The target is an AMP-binding enzyme from Actinomycetes, possibly a single domain of it.

Target sequence: MIVGRIKDVINRAGEKVSAEEVERQLRTHPAVQDAAVIGVADTVLGERTYAFVVLDQADIRPSAMKEFLRGRGLATYKIPDRLIPVPQLPRTPMGKVDKKALRKLAPAVE

Starting minibinder sequence: SDEDEEEAKKIAEEAEKLPPDEFVKFLAEKTAGNPNLQIYIAKRMAKRILRIMDYSKLSRKQKNKLWDMLMKYIESEDQ

A model of the two together, with the target as the first chain:
């Protein structure tokens, strides 16, 4: 058993962030077709929270998505540090979101 | 190959000067039919490509073309 795979928890400056919780909240937005949340290594915070979102035709800015999450009552430390619109999420052959592929994109997000 | 990598460098240097809509068209034209060249370009320009996803008025089809290039690069890194 691998602990990180059971619940996909991000440790942001000592605060535990559930990727699943944030993904679920993002999917409540009518314009969000899909969402994937990862932790990315950070020299200051230990990890930063990156959210990749597939948006349905809407031209929604990242700041508007963060405001939406605040309106849902998501704690400030759980709001993603980066919110990245993408046209689709990469998938493994098994059909799951390929979070390893997303982590490999992280250096280019900065 | 060294030849493809050198060509990718030249293409990337020119592409960096282009506005987003011209950027997509230029890369599509210059890399058509050359998967290795597409991979080298995506490696060099990953940051610009991701920024375009966020701030560009490009069509979904245009964004998908750039995204597919990125994914080919990412897959090549898996070996």
């Amino acid at each position: 058993m691998i602990v990180g795979r059971i619940k996909d928890v991000i440790n942001r400056a000592g605060e535990k962030v559930s990727a699943e919780e944030v993904e679920r909240q993002l999917r409540t937005h009518p314009a969000v077709q899909d969402a994937a949340v990862i932790g990315v290594a950070d020299t200051v915070l230990g990890e930063r929270t990156y959210a990749f979102v597939v948006l349905d035709q809407a031209d929604i800015r990242p700041s508007a998505m963060k405001e939406f999450l605040r309106g849902r009552g998501l704690a400030t430390y759980k709001i993603p540090d980066r919110l990245i619109p993408v046209p689709q999420l990469p998938r493994t052959p098994m059909g799951k979101v390929d979070k390893k592929a997303l982590r490999k994109l992280a250096p280019a997000v900065e | 190959s060294d030849e493809d990598e050198e060509e990718a460098k030249k293409i990337a240097e020119e592409a960096e000067k282009l506005p987003p809509d011209e950027f997509v068209k230029f890369l599509a034209e210059k890399t058509a039919g050359n998967p290795n060249l597409q991979i080298y370009i995506a490696k060099r320009m990953a940051k610009r490509i991701l920024r375009i996803m966020d701030y560009s008025k490009l069509s979904r089809k245009q964004k998908n073309k750039l995204w597919d290039m990125l994914m080919k690069y990412i897959e090549s890194e898996d070996q």

All structures and outcomes here are computed predictions, with no binding measured.

## Trial 1: M53Q

Met53, in the binder's third helix, rests against target Pro87. Replacing it with glutamine is predicted to diminish binding sharply, and no reliable binding mode emerges. A polar amide probably suits the nonpolar proline ring poorly. The starting design remains the parent sequence, the best design so far, on which the next trial builds.

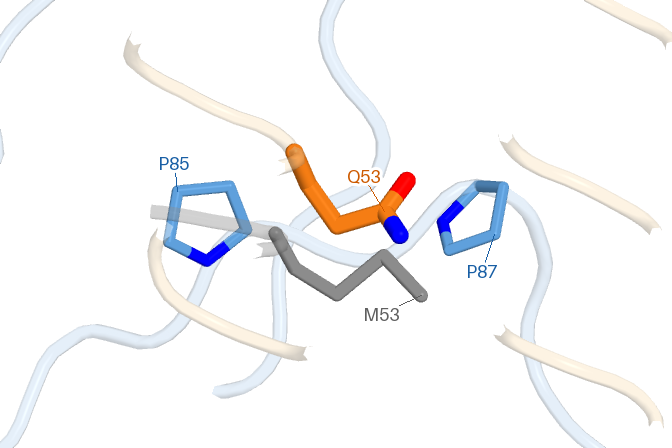
M53Q near target Pro85 and Pro87, with the old side chain gray, the new one orange and target residues blue. Dashes in these pictures mark polar contacts in a single prediction; the description keeps to bonds found in a majority of the models.

## Trial 2: K47L, D54L and M71F

In the binder's third helix, Lys47 touches target Ala108 and Glu110, and Asp54 touches target Pro85. Met71, in its fourth helix, lies against target Pro90 and Leu105. Together the substitutions are predicted to be strongly deleterious. The binder's placement becomes uncertain, and no single substitution can be blamed.

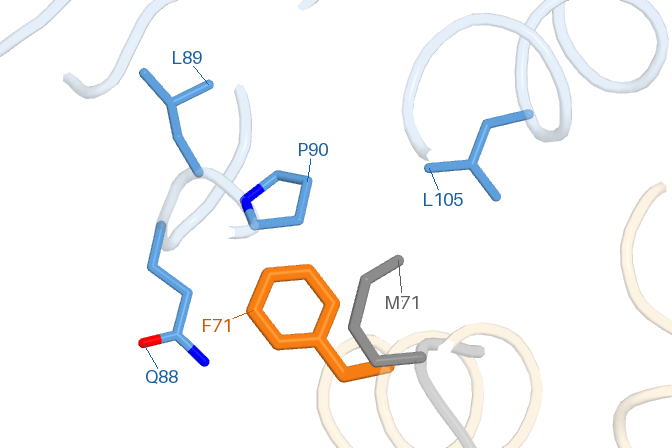
M71F beside target Gln88, Leu89, Pro90 and Leu105.

## Trial 3: A46Y

Ala46, in the binder's third helix, only grazes target Ala108. With tyrosine here, predicted affinity falls steeply. No convincing complex forms, perhaps because the ring needs more room than this edge of the interface offers.

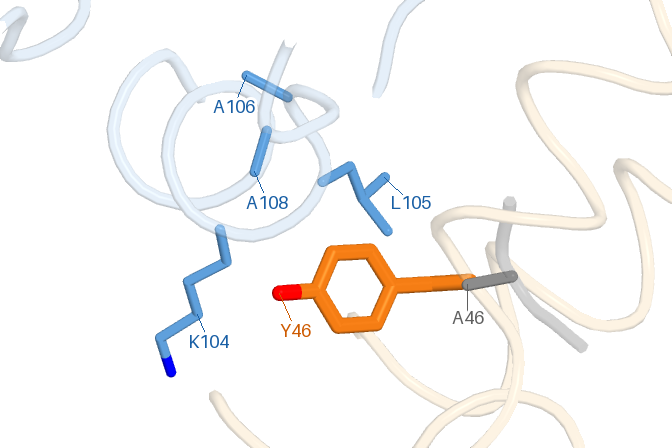
A46Y with target Lys104, Leu105, Ala106 and Ala108.

## Trial 4: M71I

Binder Met71, which contacts target Pro90 and Leu105, now changes alone. Isoleucine is predicted to be very harmful, leaving the binder without a well-defined position. Both residues are hydrophobic, so shape is the likely difficulty, at least among these neighbors.

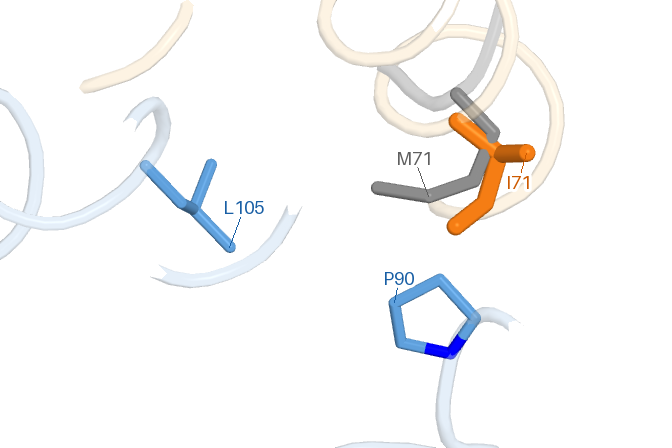
M71I next to target Pro90 and Leu105.

## Trial 5: D54N and L70Q

Binder Asp54 sits against target Pro85, and Leu70, in the binder's fourth helix, against target Leu105. Giving both amide side chains is predicted to diminish binding greatly. No dependable arrangement is found. Losing the leucine pairing is a plausible cause, though the substitutions are not separated.

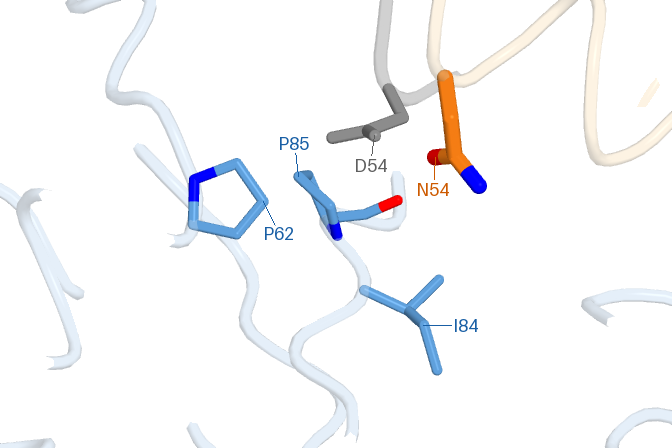
D54N near target Pro62, Ile84 and Pro85.

## Trial 6: A46G, L50F and E77Q

Leu50, in the binder's third helix, lies on target Ala108 and Val109. Binder Ala46 and Glu77 merely brush target Ala108 and Lys104, respectively. Predicted affinity falls sharply with this set, and the complex is poorly defined. Glycine may loosen the helix or phenylalanine may crowd the interface, but the individual effects are unknown.

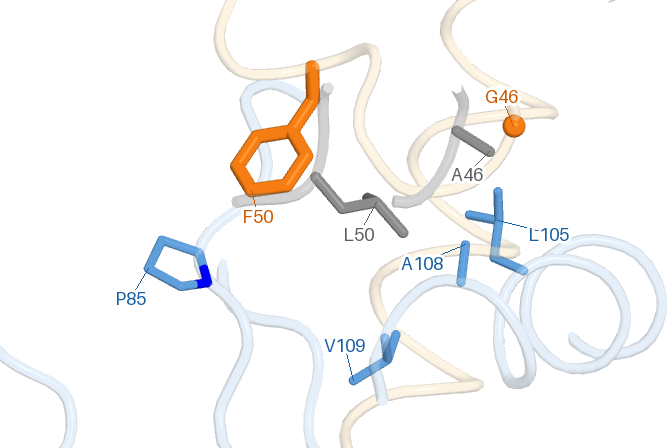
L50F and A46G, overlaid on the parent's pose, with target Pro85, Leu105, Ala108 and Val109.

## Trial 7: I74A

Ile74, in the binder's fourth helix, meets target Ala101, Lys104 and Leu105. Trimming it to alanine is predicted to boost binding, and this variant becomes the parent sequence.

Ala74 still touches target Ala101 and Leu105. Binder Tyr73 now lies against target Lys104 and Leu105, with a backbone hydrogen bond to the lysine. Meanwhile, binder Asp54 leaves target Pro85, and binder Asp78 loses its salt bridge to target Lys104. The smaller side chain may let the helices settle together more comfortably.

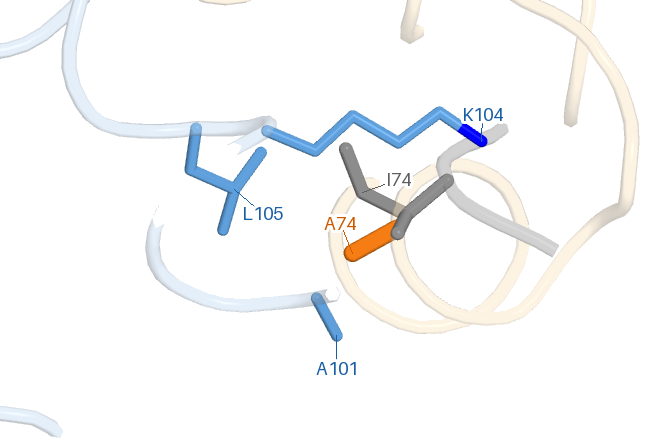
I74A facing target Ala101, Lys104 and Leu105.

## Trial 8: M53I and E75R

Binder Met53 touches target Pro87, and Glu75, in the binder's fourth helix, touches target Pro90. The pair of substitutions is predicted to be beneficial, and both are carried forward.

Each new residue keeps its proline contact. Arg75 also donates a hydrogen bond to the backbone of target Arg91 and forms a salt bridge with target Asp98. Reversing the charge near this aspartate is an attractive explanation, although Ile53 may contribute.

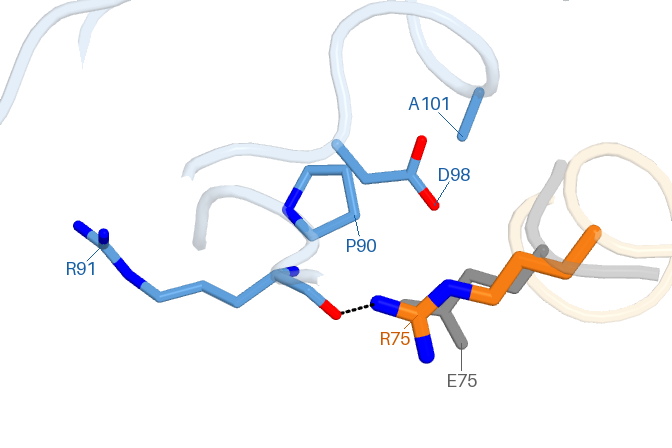
E75R among target Pro90, Arg91, Asp98 and Ala101.

## Trial 9: A74V

Binder Ala74, against target Ala101 and Leu105, grows to valine. Predicted affinity falls, so alanine stays. Valine reaches target Lys104, as isoleucine did, but binder Tyr73 loses its packing against target Lys104 and Leu105, and binder Ser76 loses a backbone hydrogen bond to that lysine. Bulk here seems to come at the neighbors' expense.

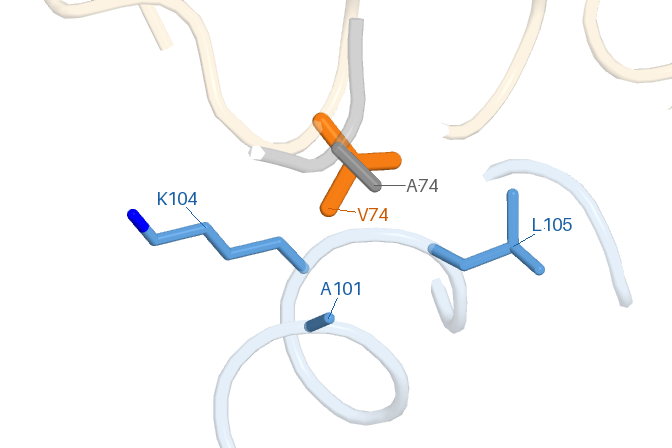
A74V alongside target Ala101, Lys104 and Leu105.

## Trial 10: F23M

Phe23, in the binder's second helix, makes no lasting contact with the target. Methionine is predicted to be neutral and is not kept.

It does not engage the target either, yet the binder shifts. Binder Ala46, Asp54 and Asn64 pick up target Leu105, Ile84 and Pro87, respectively. Binder Lys47 and Leu50 leave target Ala108, and the leucine also leaves target Val109. These gains and losses may cancel.

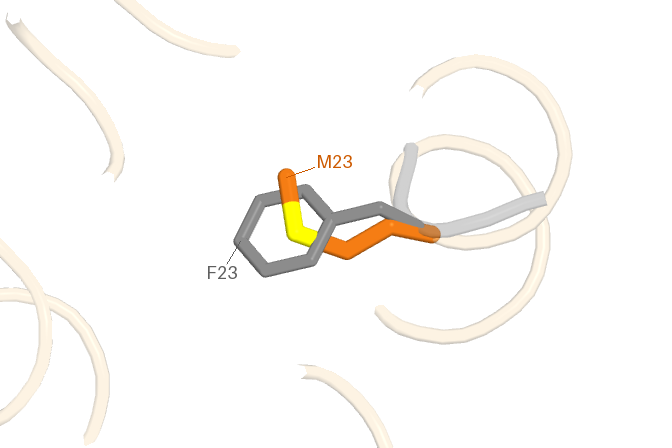
F23M, with the parent overlaid on the variant's pose and no target residue close enough to draw.

## Trial 11: A74P

Proline replaces binder Ala74, whose partners are target Ala101 and Leu105. This is predicted to be severely deleterious, and the binder cannot be placed reliably. Proline lacks the backbone hydrogen needed for helical hydrogen bonding and probably distorts the fourth helix.

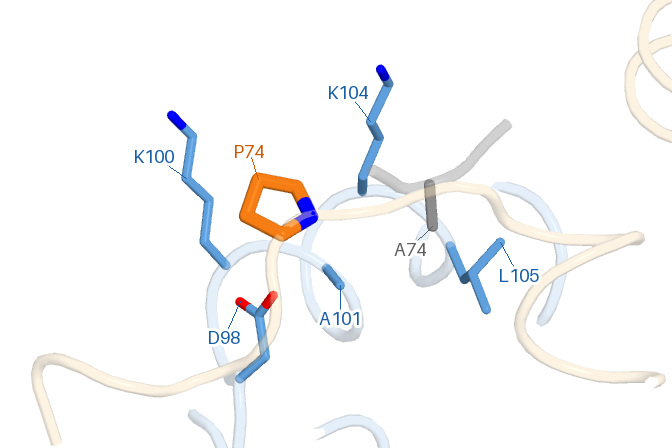
A74P, overlaid on the parent's pose, near target Asp98, Lys100, Ala101, Lys104 and Leu105.

## Trial 12: Y73E

Binder Tyr73 rests on target Lys104 and Leu105 and shares a backbone hydrogen bond with the lysine. Glutamate is predicted to diminish binding markedly.

Despite the nearby positive charge, Glu73 finds no stable partner. Binder Leu50 gains target Leu105, but binder Met71 and Ala74 lose it, and binder Asp78 loses a backbone hydrogen bond to target Lys104. The ring may help seat the helix in this parent.

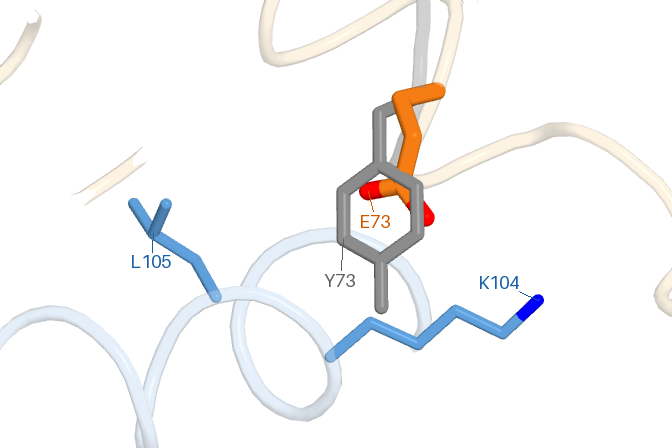
Y73E beside target Lys104 and Leu105.

## Trial 13: Y73N

The same tyrosine, against target Lys104 and Leu105, becomes uncharged asparagine. Predicted affinity falls steeply, so Tyr73 stays.

Asn73 also disengages. Target Leu105 gains binder Leu50 but loses binder Ala74, and backbone hydrogen bonds from binder Ser76 and Asp78 to target Lys104 disappear. Loss of the ring, more than added charge, probably explains both results.

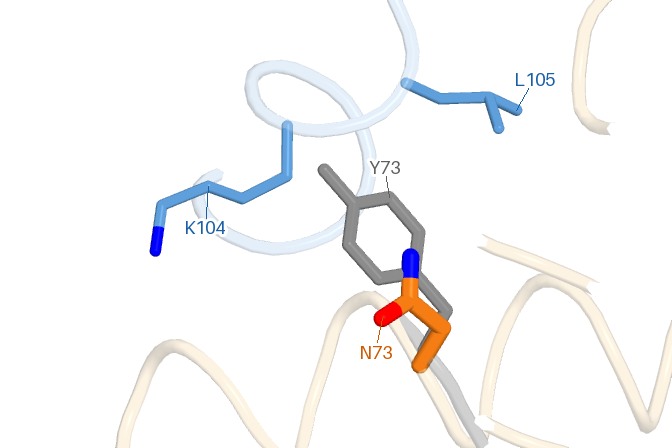
Y73N with target Lys104 and Leu105.

## Trial 14: I41V, D54I and E77L

Ile41, in the binder's third helix, has no persistent target partner. Binder Asp54 skims target Pro85, and Glu77, in the binder's fourth helix, skims target Lys104. The combination is predicted to be helpful and gives the new parent sequence.

Val41 remains outside the interface, Ile54 covers target Ile84 and Pro85, and Leu77 lies along target Lys104. Binder Arg60 gains hydrogen bonds to target Gln33 and the target Leu55 backbone. Binder Lys63 reaches target Pro87 as binder Ile53 leaves it, and Tyr73 gives up its packing. Turning marginal acidic residues into nonpolar contacts probably helps, though no substitution is isolated.

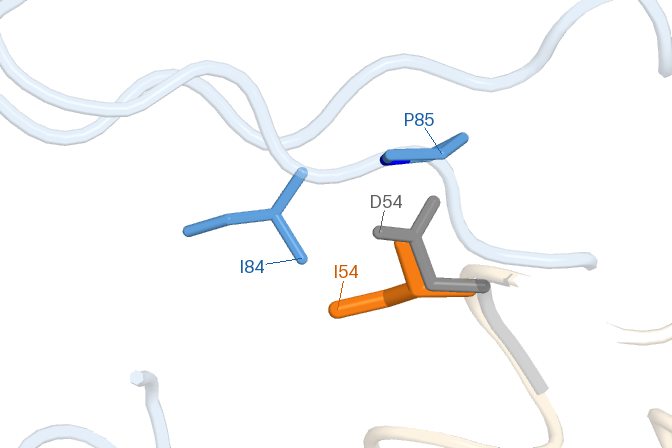
D54I near target Ile84 and Pro85.

## Trial 15: M71V

Binder Met71 still spans target Pro90 and Leu105. With valine, predicted affinity rises, and the substitution is kept.

Val71 retains only the proline contact. Binder Arg60 trades the backbone of target Leu55 for that of target Pro87, and binder Trp67 loses its packing with target Gln88. These contacts do not clearly explain the gain. The contrast with the similarly branched isoleucine of trial 4 may reflect valine's smaller size or the substitutions adopted since.

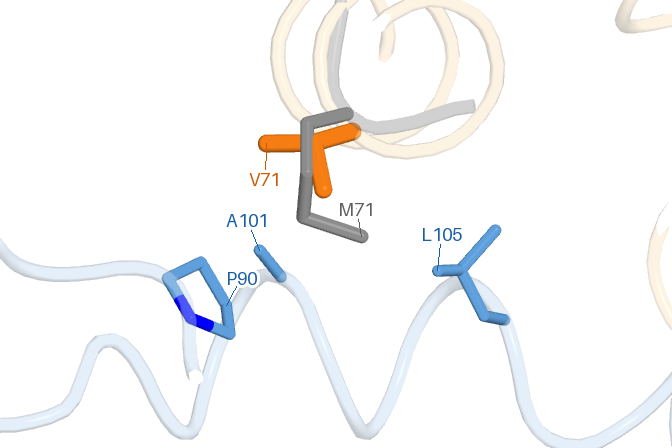
M71V facing target Pro90, Ala101 and Leu105.

## Trial 16: K65F

Lys65, in the binder's fourth helix, does not consistently touch the target. Phenylalanine is predicted to be harmless but offers no advantage, so the parent sequence stands. Binder Asp68 gains a hydrogen bond to target Gln88, while Phe65 stays out of the interface, which probably explains the lack of effect.

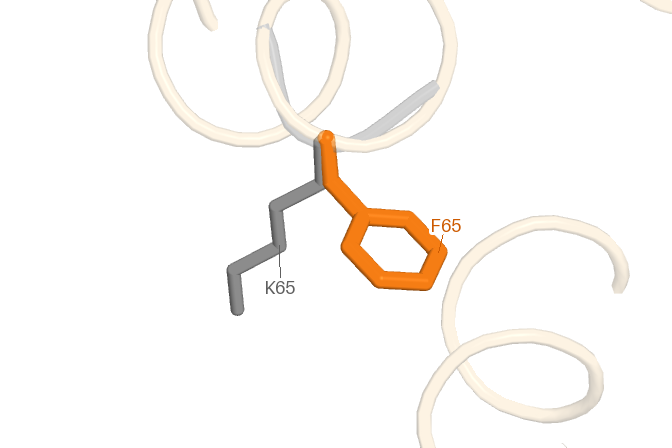
K65F, with no target residue near enough to show.

## Trial 17: L50W, Y73E and R75E

Binder Leu50 contacts target Ala108 and Val109, while Tyr73 now only grazes target Leu105. Binder Arg75 holds target Asp98 and the target Arg91 backbone. Changing all three is predicted to be highly deleterious, with no credible binding mode. Repulsion between Glu75 and the aspartate, crowding by tryptophan and loss of the tyrosine could each contribute.

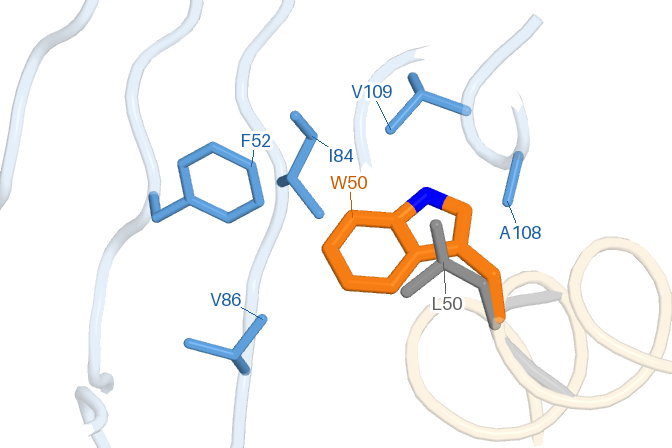
L50W, overlaid on the parent's pose, among target Phe52, Ile84, Val86, Ala108 and Val109.

## Trial 18: L50M

Binder Leu50, on target Ala108 and Val109, changes alone. Methionine is predicted to boost binding and is adopted. It keeps the same partners, while binder Asp78 loses contact with target Lys100. The contacts offer no clear explanation, though a flexible, unbranched chain may fit better.

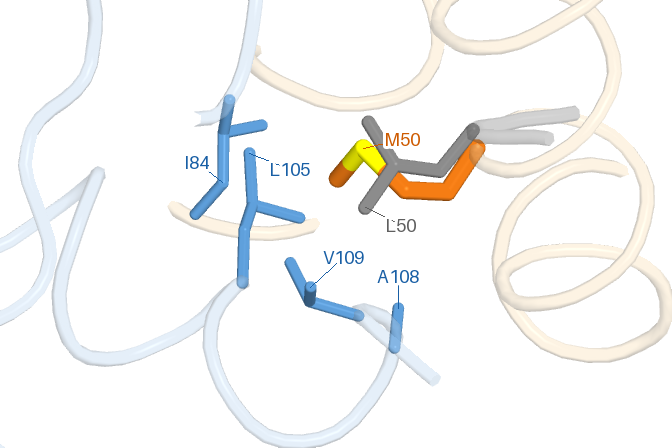
L50M beside target Ile84, Leu105, Ala108 and Val109.

## What the predictions favor

The best design comes from trial 18 and carries I41V, L50M, M53I, D54I, M71V, I74A, E75R and E77L. Its predicted binding is far better than that of the starting design, and its interface is modelled with confidence.

Final sequence: SDEDEEEAKKIAEEAEKLPPDEFVKFLAEKTAGNPNLQIYVAKRMAKRIMRIIIYSKLSRKQKNKLWDMLVKYARSLDQ

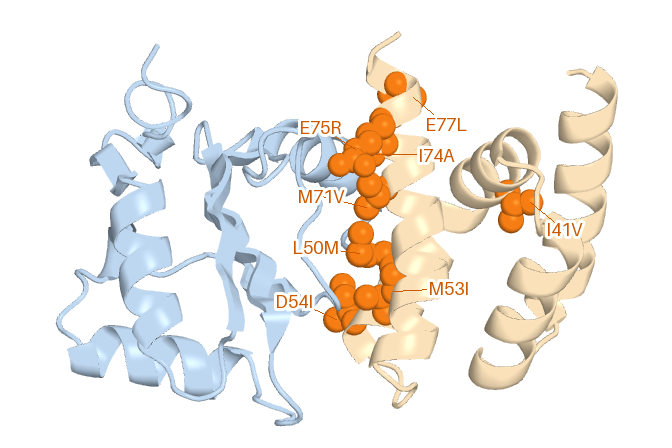
The final complex, with the target pale blue, the binder pale orange and side chains that differ from the start as orange spheres.

The predictions favor a nonpolar binder face built from the third and fourth helices. Trp67, never varied, lies across target Val86, Pro87, Leu102 and Leu105 and bonds to the target Gln88 backbone, while binder Leu70 also meets target Leu105. Nearby, compact binder residues are preferred: alanine at 74, against target Ala101 and Leu105, and, in this setting, valine at 71, against target Pro90. Binder Met50 extends the patch over target Ala108 and Val109, and binder Ile54 over target Ile84 and Pro85. Binder Lys47 flanks it at target Ala108 and Glu110, as does binder Leu77 at target Lys104.

Around this patch, the favored design offers complementary polar groups. Binder Lys57, Arg75 and Asp78 form salt bridges with target Asp59, Asp98 and Lys104, respectively, and binder Arg60 and Asn64 form hydrogen bonds with target Gln33 and Gln88.

In the parents tested, the predictions argue against larger side chains or proline at binder position 74, tyrosine at 46, glutamine at 53 and isoleucine at 71. They also disfavor replacing Tyr73 with a smaller polar residue, although its final contacts do not show why it should matter. Aromatic residues at 50, glutamine at 70 and a return to glutamate at 75 are less certain liabilities, because each was tried only alongside other substitutions.